Scientist: The target is a DUF2508 family protein from Paenibacillus spiritus: MCWWRKESTAGRSKREAVPEDWGHVVRDVHAARMDWERAYLMFDEAVGQDQIDYAIYILEAAERKYQIQLKQAKKLSAEQGLLGE

The starting antibody Fv, numbered sequentially along each chain, is: VH: EVQLQESGPSLVKPSQTLSLTCSVTGDSNRGPFWSWIRKFPGNKLEYMGYIDLREVTFYHPSLKSRISITRDTSKNQHYLQLSSVTTEDTATYYCANGATKYWGEGTLVTVSA VL: DIVLTQSPATLSVTPGDSVSLSCRASQSVGDYLHWYQQKSHESPRLLIKYASQSLSGIPSRFSGSGSGTDFTLSINSVETEDFGMYFCQQYFNEPATFGGGTKLEIK

A model of the two together, with the target as the first chain:
């Protein structure tokens, strides 16, 4: 029986003292995924060398932003593994 | 240009595991998400989940206990496994990529005793 | 989950008519609303991404508008090849969800 501070479940749940940074991190990861998808579509639709070159920079930035946000979320999730992963 | 094709059994018995393969050919345009979507009788679509280029997965919460999406980059394939199927899992299954711009042809899977 | 309500469920028209299909979200989805066409025996086809973004290979008679909760797909001068199902889909929040569809059929 080891829920001495728990009521439930990992990851998404606790509200009362749920760190606001966890909520922001989850939202930031989702937003970064959507920006990555949008950049990818821009690249897939680009026509002409100038548009392609621009789209590549936007895509690389979006991928990097996603990796940064994902790394932060994974770090926070590991710290919260005590909550019953 | 990317082309996708689903393959696997068309008939599965209840309580078994449904296993499907998405084979990808053509251009190396590998959008950030490789998704599985299914269409039930009655034209209802469900986004089942995805695996991304860093092998991070997302699963629809109603499926989370019985779904697995994996990939094999050396074969350019992605896999869906859905365990403990029931007749309510009868659907046409699609894989998709590229902001859901590119879809496979779909494969009908019937779950029946 | 965000519920998308499409109306009408069925729309009967004559080729040459112009039509509008509605999609309403249960909460704001910003511009993360996408439109698909699916004809009989075919896979879904992405028509409009991010509410109003045109895509290469999609006829210009298709256009999208709206933001937040109310979205419209417009087809100017319907052609016989346009008959089939139309779905909206959001991915503002997980899980992604689809509307129930509008069937566009010949009158």
């Amino acid at each position: 029986m080891c829920w001495w501070r728990k009521e439930s479940t990992a990851g998404r749940s606790k509200r009362e003292a749920v760190p606001e940074d966890w909520g922001h991190v989850v939202r930031d990861v989702h937003a970064a995924r959507m920006d990555w998808e949008r950049a990818y579509l821009m690249f897939d639709e680009a026509v002409g060398q100038d548009q392609i070159d621009y789209a590549i920079y936007i895509l690389e930035a979006a991928e990097r932003k996603y990796q940064i946000q994902l790394k932060q979320a994974k770090k926070l999730s590991a710290e919260q593994g005590l909550l019953g992963e | 240009e990317v082309q996708l094709q689903e393959s696997g059994p068309s008939l599965v018995k209840p309580s078994q595991t449904l296993s499907l393969t998405c084979s990808v050919t053509g251009d190396s345009n590998r959008g950030p998400f490789w998704s599985w979507i299914r269409k039930f009788p009655g034209n209802k679509l469900e986004y089942m989940g995805y695996i991304d280029l860093r092998e991070v997965t997302f699963y629809h919460p109603s499926l989370k206990s019985r779904i697995s999406i994996t990939r094999d980059t050396s074969k350019n394939q992605h896999y869906l496994q859905l365990s403990s199927v029931t007749t309510e899992d009868t659907a046409t299954y699609y894989c998709a990529n590229g902001a859901t711009k590119y879809w496979g042809e779909g494969t009908l899977v019937t779950v029946s005793a | 989950d965000i519920v998308l309500t499409q109306s009408p469920a069925t729309l009967s028209v004559t080729p040459g008519d112009s039509v509008s299909l509605s999609c309403r979200a249960s909460q704001s989805v910003g511009d993360y609303l996408h439109w698909y066409q699916q004809k009989s025996h075919e896979s879904p086809r992405l028509l409009i991404k991010y509410a109003s973004q045109s895509l290469s290979g999609i006829p210009s008679r298709f256009s999208g508008s709206g933001s937040g909760t109310d979205f419209t797909l417009s087809i100017n001068s319907v052609e016989t090849e346009d008959f089939g199902m139309y779905f909206c889909q959001q991915y503002f929040n997980e899980p992604a969800t689809f509307g129930g569809g509008t069937k566009l059929e010949i009158k």

What does the site look like?

Colleague: It is largely helical. Taking residues with no chain named as the target's, the heavy chain covers W36, Y40, Y66 and L70, while the light chain meets H30, M34, R38 and L41. Both reach R33, E37 and the acidic D44/E45 patch. Every structure and binding effect here is computed, not measured.

Scientist: The first round makes heavy-chain A99P and light-chain K49L. Would you call the result a stronger or weaker binder?

Colleague: Weaker, by prediction. Proline packs against L41 where alanine touched E37, and leucine cannot keep the lysine's salt bridge to E37. Light-chain Y50 also loses its hydrogen bond there, so that carboxylate may be left short of partners. The starting design remains the baseline.

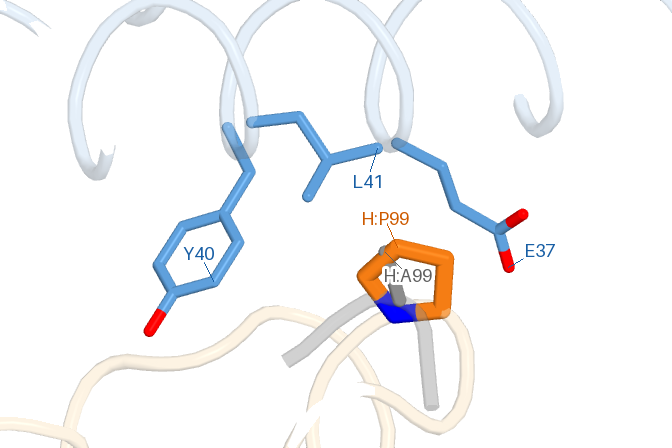
Heavy-chain A99P is shown with the old side chain gray, the new one orange, and target E37, Y40 and L41 blue. In every panel, a dashed line is a polar contact in that particular model; the text goes by what most predictions agree on, which may be fewer bonds.

Scientist: Do heavy-chain R30K and K101Y improve binding to the target?

Colleague: No, they make predicted binding far worse, and the antibody cannot be placed reliably. The arginine only grazes Y40, whereas the original lysine forms salt bridges with D44 and E45. Losing that charge is the likelier cause.

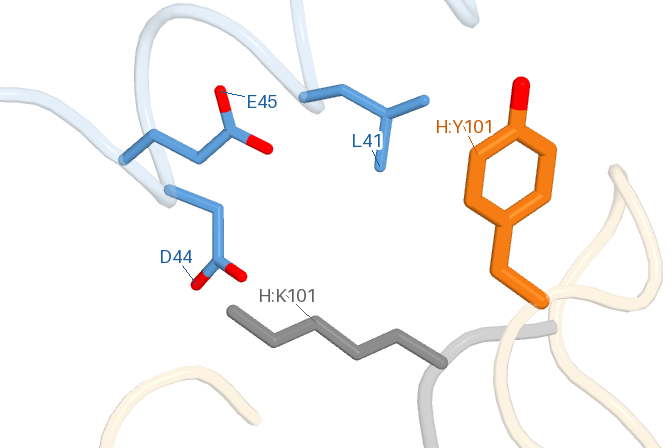
Heavy-chain K101Y is shown with target L41, D44 and E45.

Scientist: What are heavy-chain K101Y and Y102K likely to do to binding?

Colleague: Likely diminish it greatly. The swap removes lysine from its salt bridges and tyrosine from its hydrogen bond to D44, and no convincing arrangement emerges. A positive charge one position along apparently is no substitute.

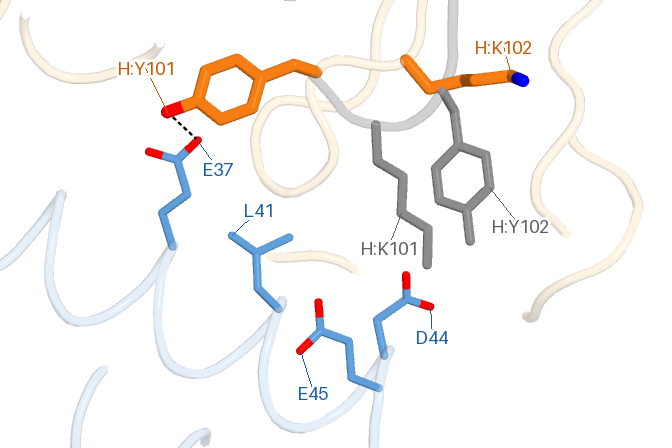
Heavy-chain K101Y and Y102K appear with target E37, L41, D44 and E45.

Scientist: With light-chain Y32R and Y91R, is the binder stronger or weaker?

Colleague: Much weaker in the prediction, with no dependable placement. Both tyrosines lie against M34, and light-chain Y91 also meets H30. Charged arginines probably suit that methionine surface poorly.

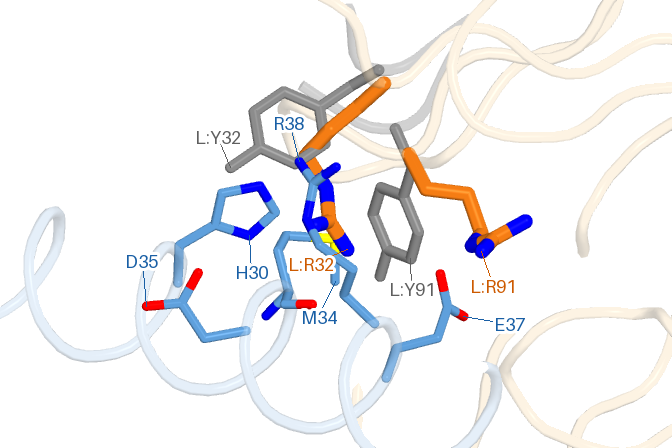
Light-chain Y91R and Y32R are laid onto the earlier pose beside target H30, M34 and R38.

Scientist: Do light-chain Q53E and Y91L improve binding?

Colleague: Yes, they are predicted to, and both enter the baseline. Glutamine only brushes L41, but glutamate forms a salt bridge with R38. Leucine gives up most of the tyrosine's contact with H30 and M34. Elsewhere, heavy-chain F33 gains W36 and Y66, while light-chain K49 loses its bridge to E37. The new charge pair plausibly helps, though neither edit is tested alone.

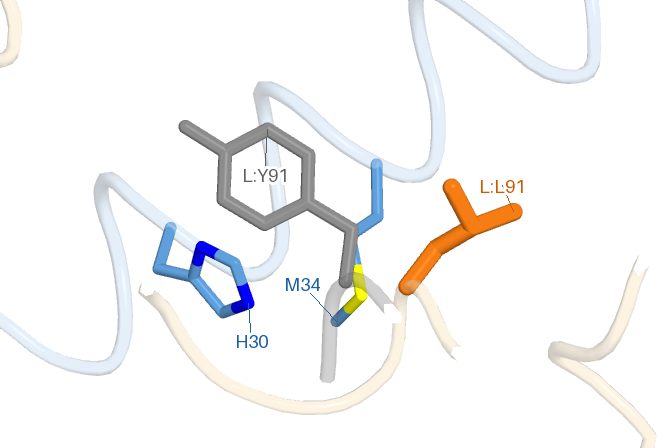
Light-chain Y91L is shown with target H30 and M34.

Scientist: What are heavy-chain F33H and A99N likely to do?

Colleague: Likely diminish binding. Histidine and the asparagine's backbone hydrogen-bond to E37, but the phenylalanine's packing against R33, W36 and Y66 disappears. The polar gains seem not to repay that lost aromatic coverage.

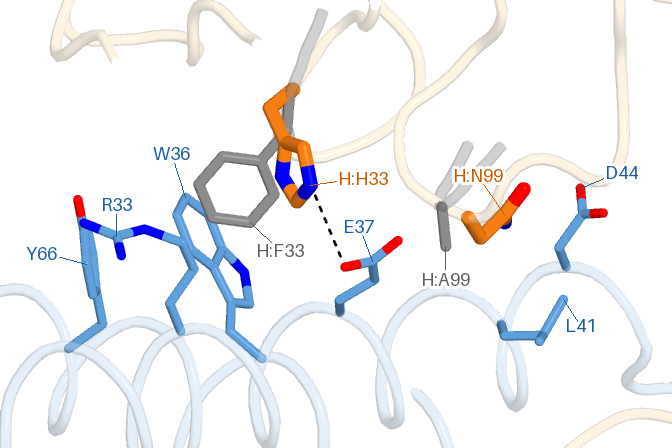
Heavy-chain F33H and A99N appear with target R33, W36, E37, L41 and Y66.

Scientist: If heavy-chain A99L and light-chain D31Y were made, would the binder be stronger or weaker?

Colleague: Far weaker, as modelled. Leucine trades the alanine's packing at E37 and L41 for contact with M34 and a backbone hydrogen bond to E37. Tyrosine forfeits the aspartate's salt bridge to R38 and finds no lasting partner. Either added bulk or lost charge could be responsible.

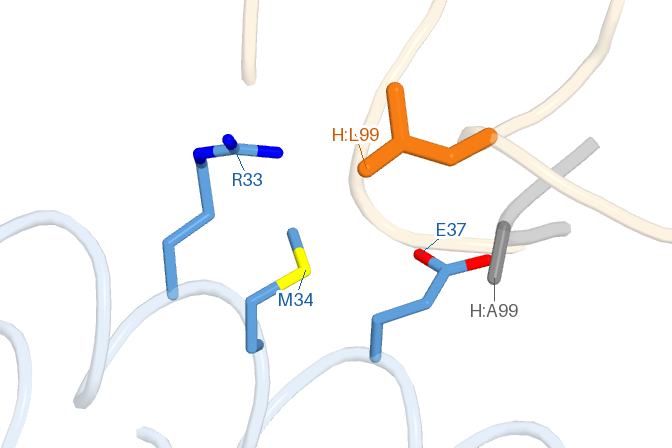
Heavy-chain A99L appears with target R33, M34 and E37, the old binder laid onto the new pose.

Scientist: Do heavy-chain Y50N and G98P improve binding?

Colleague: No, they are predicted to be roughly neutral, so the baseline stays. Asparagine keeps the hydrogen bond to R33 without the ring's packing, and proline settles against Y40. The salt bridge with R33 passes from light-chain E94 to heavy-chain D52. Gains and losses may cancel.

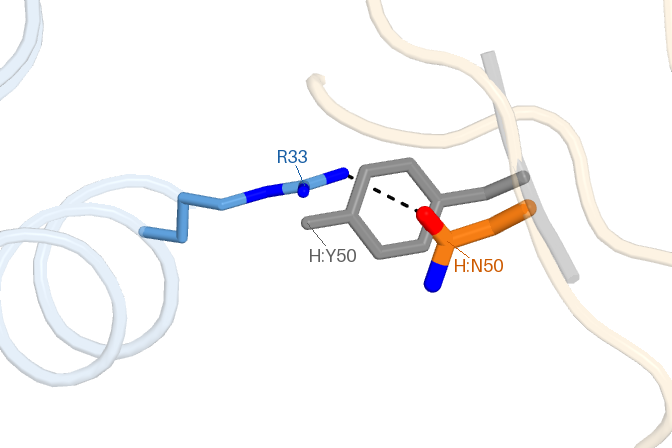
Heavy-chain Y50N is shown with target R33.

Scientist: What are light-chain L55Y and F92Y likely to do to binding?

Colleague: Likely diminish it sharply. Light-chain Y92 keeps the backbone hydrogen bond to H30, and light-chain Y55 adds a hydrogen bond to D44. However, E45 loses its salt bridge with heavy-chain K101 and a hydrogen bond from light-chain S56, pairing with light-chain K49 instead. That rearrangement may be the cost.

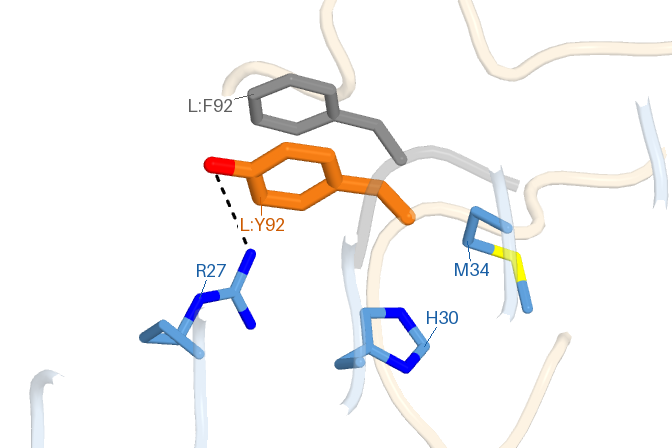
Light-chain F92Y is shown with target R27, H30 and M34.

Scientist: Would heavy-chain P32A with light-chain L91V give a stronger or weaker binder?

Colleague: A much weaker one is expected, with no trustworthy pose. Proline rests on W36 and Y40, so alanine may sacrifice both packing and loop rigidity. The leucine hardly reaches the target, though shortening it could matter indirectly.

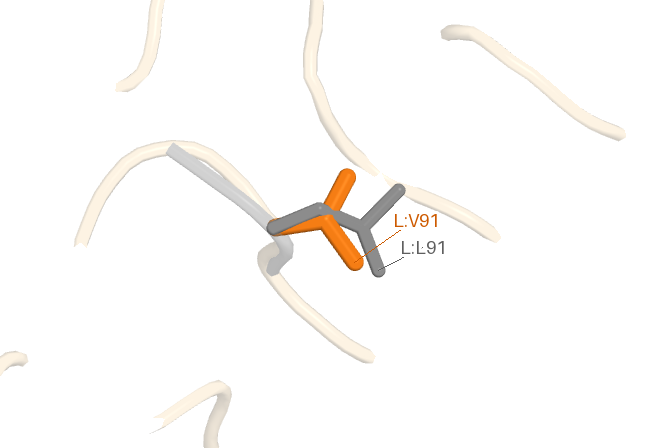
Light-chain L91V is laid onto the earlier pose, with no target residue near enough to draw.

Scientist: Do heavy-chain V56L and K101V improve binding?

Colleague: No, computed binding is far worse. Leucine maintains contact with L70, and the new valine with L41. But the lysine's salt bridges to D44 and E45 vanish, along with the hydrogen bonds from light-chain S56 to E45. Light-chain K49 again pairs with E45, apparently without compensating.

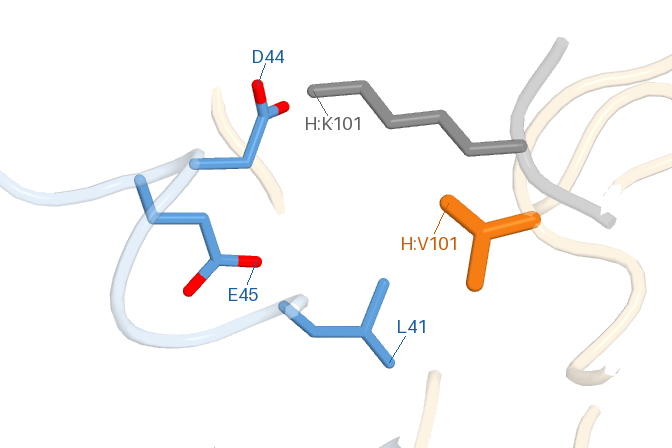
Heavy-chain K101V is shown with target L41, D44 and E45.

Scientist: What are heavy-chain R54F and light-chain E94L likely to do?

Colleague: Likely enhance binding, and both join the baseline. Where arginine packs only against Q67, phenylalanine also reaches W36, Y66 and L70, an aromatic and aliphatic surface suited to a nonpolar ring. Leucine stays against H30 but loses the glutamate's hydrogen bond there and its salt bridge to R33. Better burial may outweigh those losses, although the credit belongs to the pair.

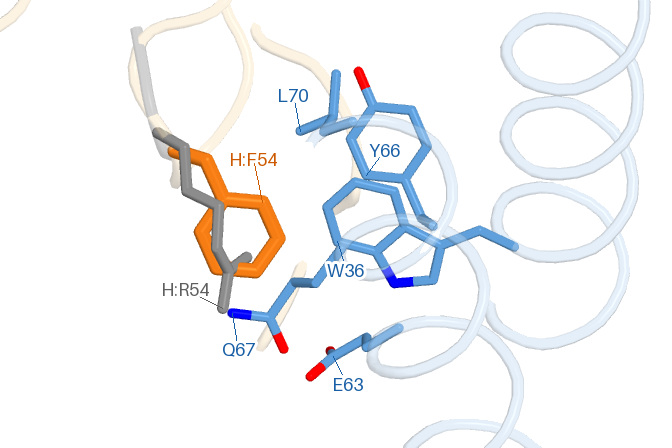
Heavy-chain R54F appears with target W36, E63, Y66, Q67 and L70.

Scientist: With heavy-chain G31K and light-chain A96Y, stronger or weaker?

Colleague: Neither; predicted binding is comparable to before, and they aren't kept. Lysine packs and hydrogen-bonds with Y40, which glycine only skims. Tyrosine hydrogen-bonds to E37 where alanine has no steady partner. The contacts don't explain the lack of gain.

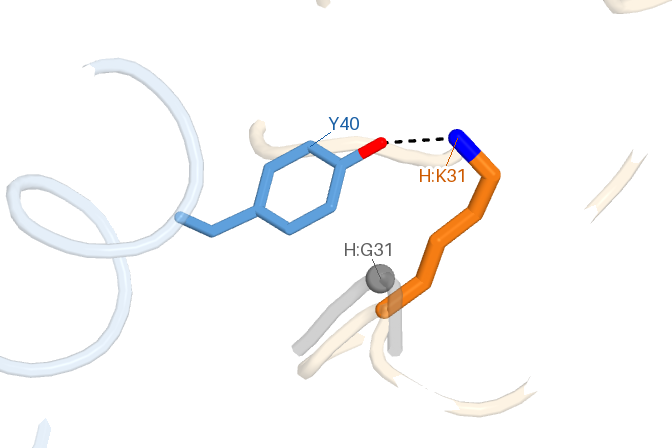
Heavy-chain G31K is shown with target Y40.

Scientist: Does light-chain A96Y improve binding when paired with heavy-chain L53S?

Colleague: No, the prediction is roughly neutral, leaving the baseline unchanged. Tyrosine now hydrogen-bonds to R33 and E37, while serine largely loses the leucine's contact with W36. These may offset each other, or both may matter little.

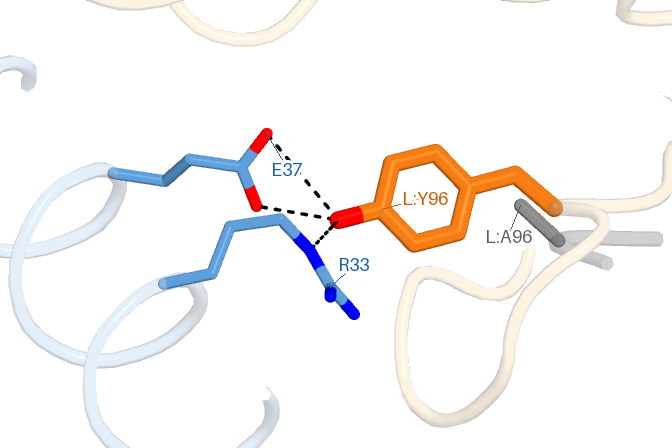
Light-chain A96Y is shown with target R33 and E37.

Scientist: What are heavy-chain K101Y and light-chain Y50L likely to do to binding?

Colleague: Likely diminish it severely, leaving no credible placement. The edits remove the charge facing D44 and E45, plus a tyrosine that lies against R38 and L41 and hydrogen-bonds to the R38 backbone. This fits the earlier lysine replacements, though both losses could contribute.

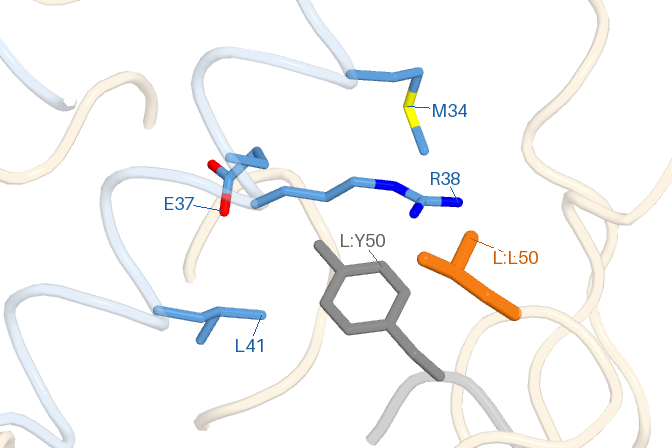
Light-chain Y50L appears with target M34, E37, R38 and L41.

Scientist: Would light-chain F92W and N93D make it stronger or weaker?

Colleague: Neither; it is modelled as comparable, so the baseline holds. Tryptophan adds contact with M34 and retains the hydrogen bond to H30, which comes from the binder's backbone. Aspartate, like asparagine, scarcely reaches H30.

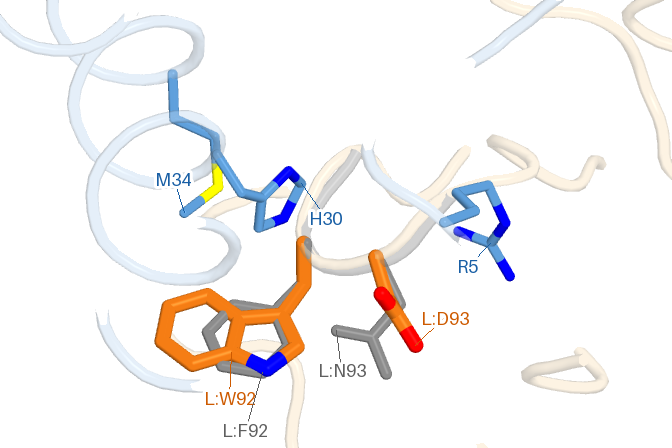
Light-chain F92W and N93D appear with target R5, H30 and M34, the old binder laid onto the new pose.

Scientist: Do heavy-chain G98I and light-chain S56R improve binding?

Colleague: No, they make predicted binding worse. Isoleucine packs against Y40 and L41, which glycine hardly meets. Where serine hydrogen-bonds to E45, arginine forms a salt bridge, bonds to the D44 and E45 backbone, and touches V47. These richer contacts don't account for the decline.

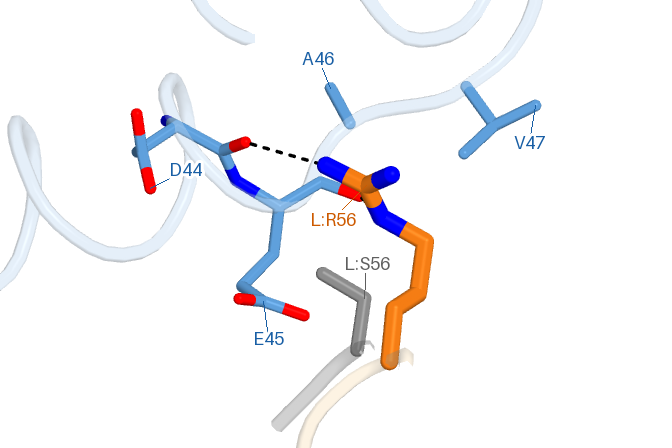
Light-chain S56R appears with target D44, E45, A46 and V47.

Scientist: What are heavy-chain G98T and light-chain Y50F likely to do?

Colleague: Likely diminish binding. Threonine gains contact with Y40. Phenylalanine preserves packing against R38 and L41 but, lacking the hydroxyl, loses the hydrogen bond to the R38 backbone. That bond may matter, or the loop may accommodate a branched side chain poorly.

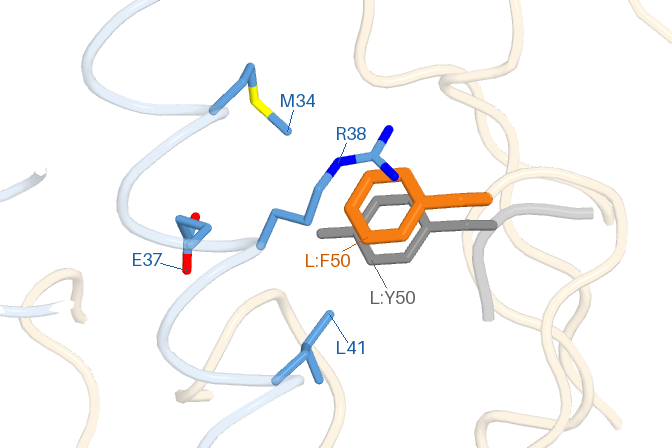
Light-chain Y50F appears with target M34, E37, R38 and L41.

Scientist: Which design comes out best overall?

Colleague: The one carrying heavy-chain R54F and light-chain Q53E, Y91L and E94L. It is predicted to bind far better than the start, with moderate confidence in the modelled interface. Its sequence is: VH: EVQLQESGPSLVKPSQTLSLTCSVTGDSNRGPFWSWIRKFPGNKLEYMGYIDLFEVTFYHPSLKSRISITRDTSKNQHYLQLSSVTTEDTATYYCANGATKYWGEGTLVTVSA VL: DIVLTQSPATLSVTPGDSVSLSCRASQSVGDYLHWYQQKSHESPRLLIKYASESLSGIPSRFSGSGSGTDFTLSINSVETEDFGMYFCQQLFNLPATFGGGTKLEIK

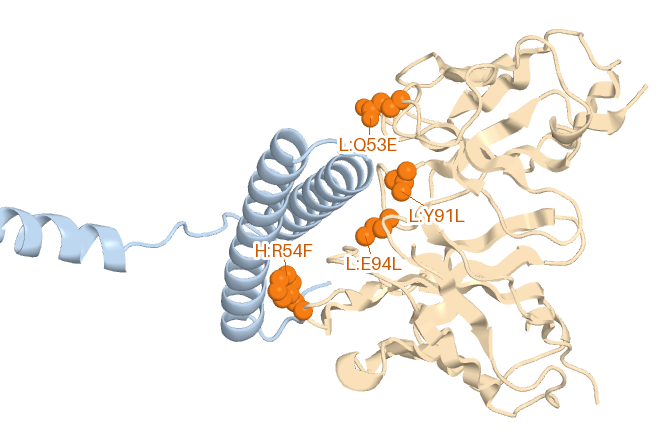
The final complex shows the target in pale blue, the binder in pale orange, and side chains that differ from the start as orange spheres.

Scientist: So what does this target want from a binder?

Colleague: The predictions favor matched charges alongside nonpolar packing, though paired edits make each assignment an inference. They favor lysine at heavy-chain 101 facing D44 and E45, and acidic side chains at light-chain 31 and 53 facing R38. The surface of W36, Y40, Y66 and L70 suits the rings of heavy-chain P32, F33 and F54. They also favor tyrosine at light-chain 50 for the R38 backbone, light-chain L55 and S56 beside E45, leucines at light-chain 91 and 94, and a small alanine at heavy-chain 99.

They argue most consistently against replacing heavy-chain K101. They also discourage putting arginines against M34, enlarging heavy-chain A99, or placing branched side chains at heavy-chain 98. Extra hydrogen bonds or contacts alone are no assurance of better predicted binding, especially when they displace existing packing or charge pairs.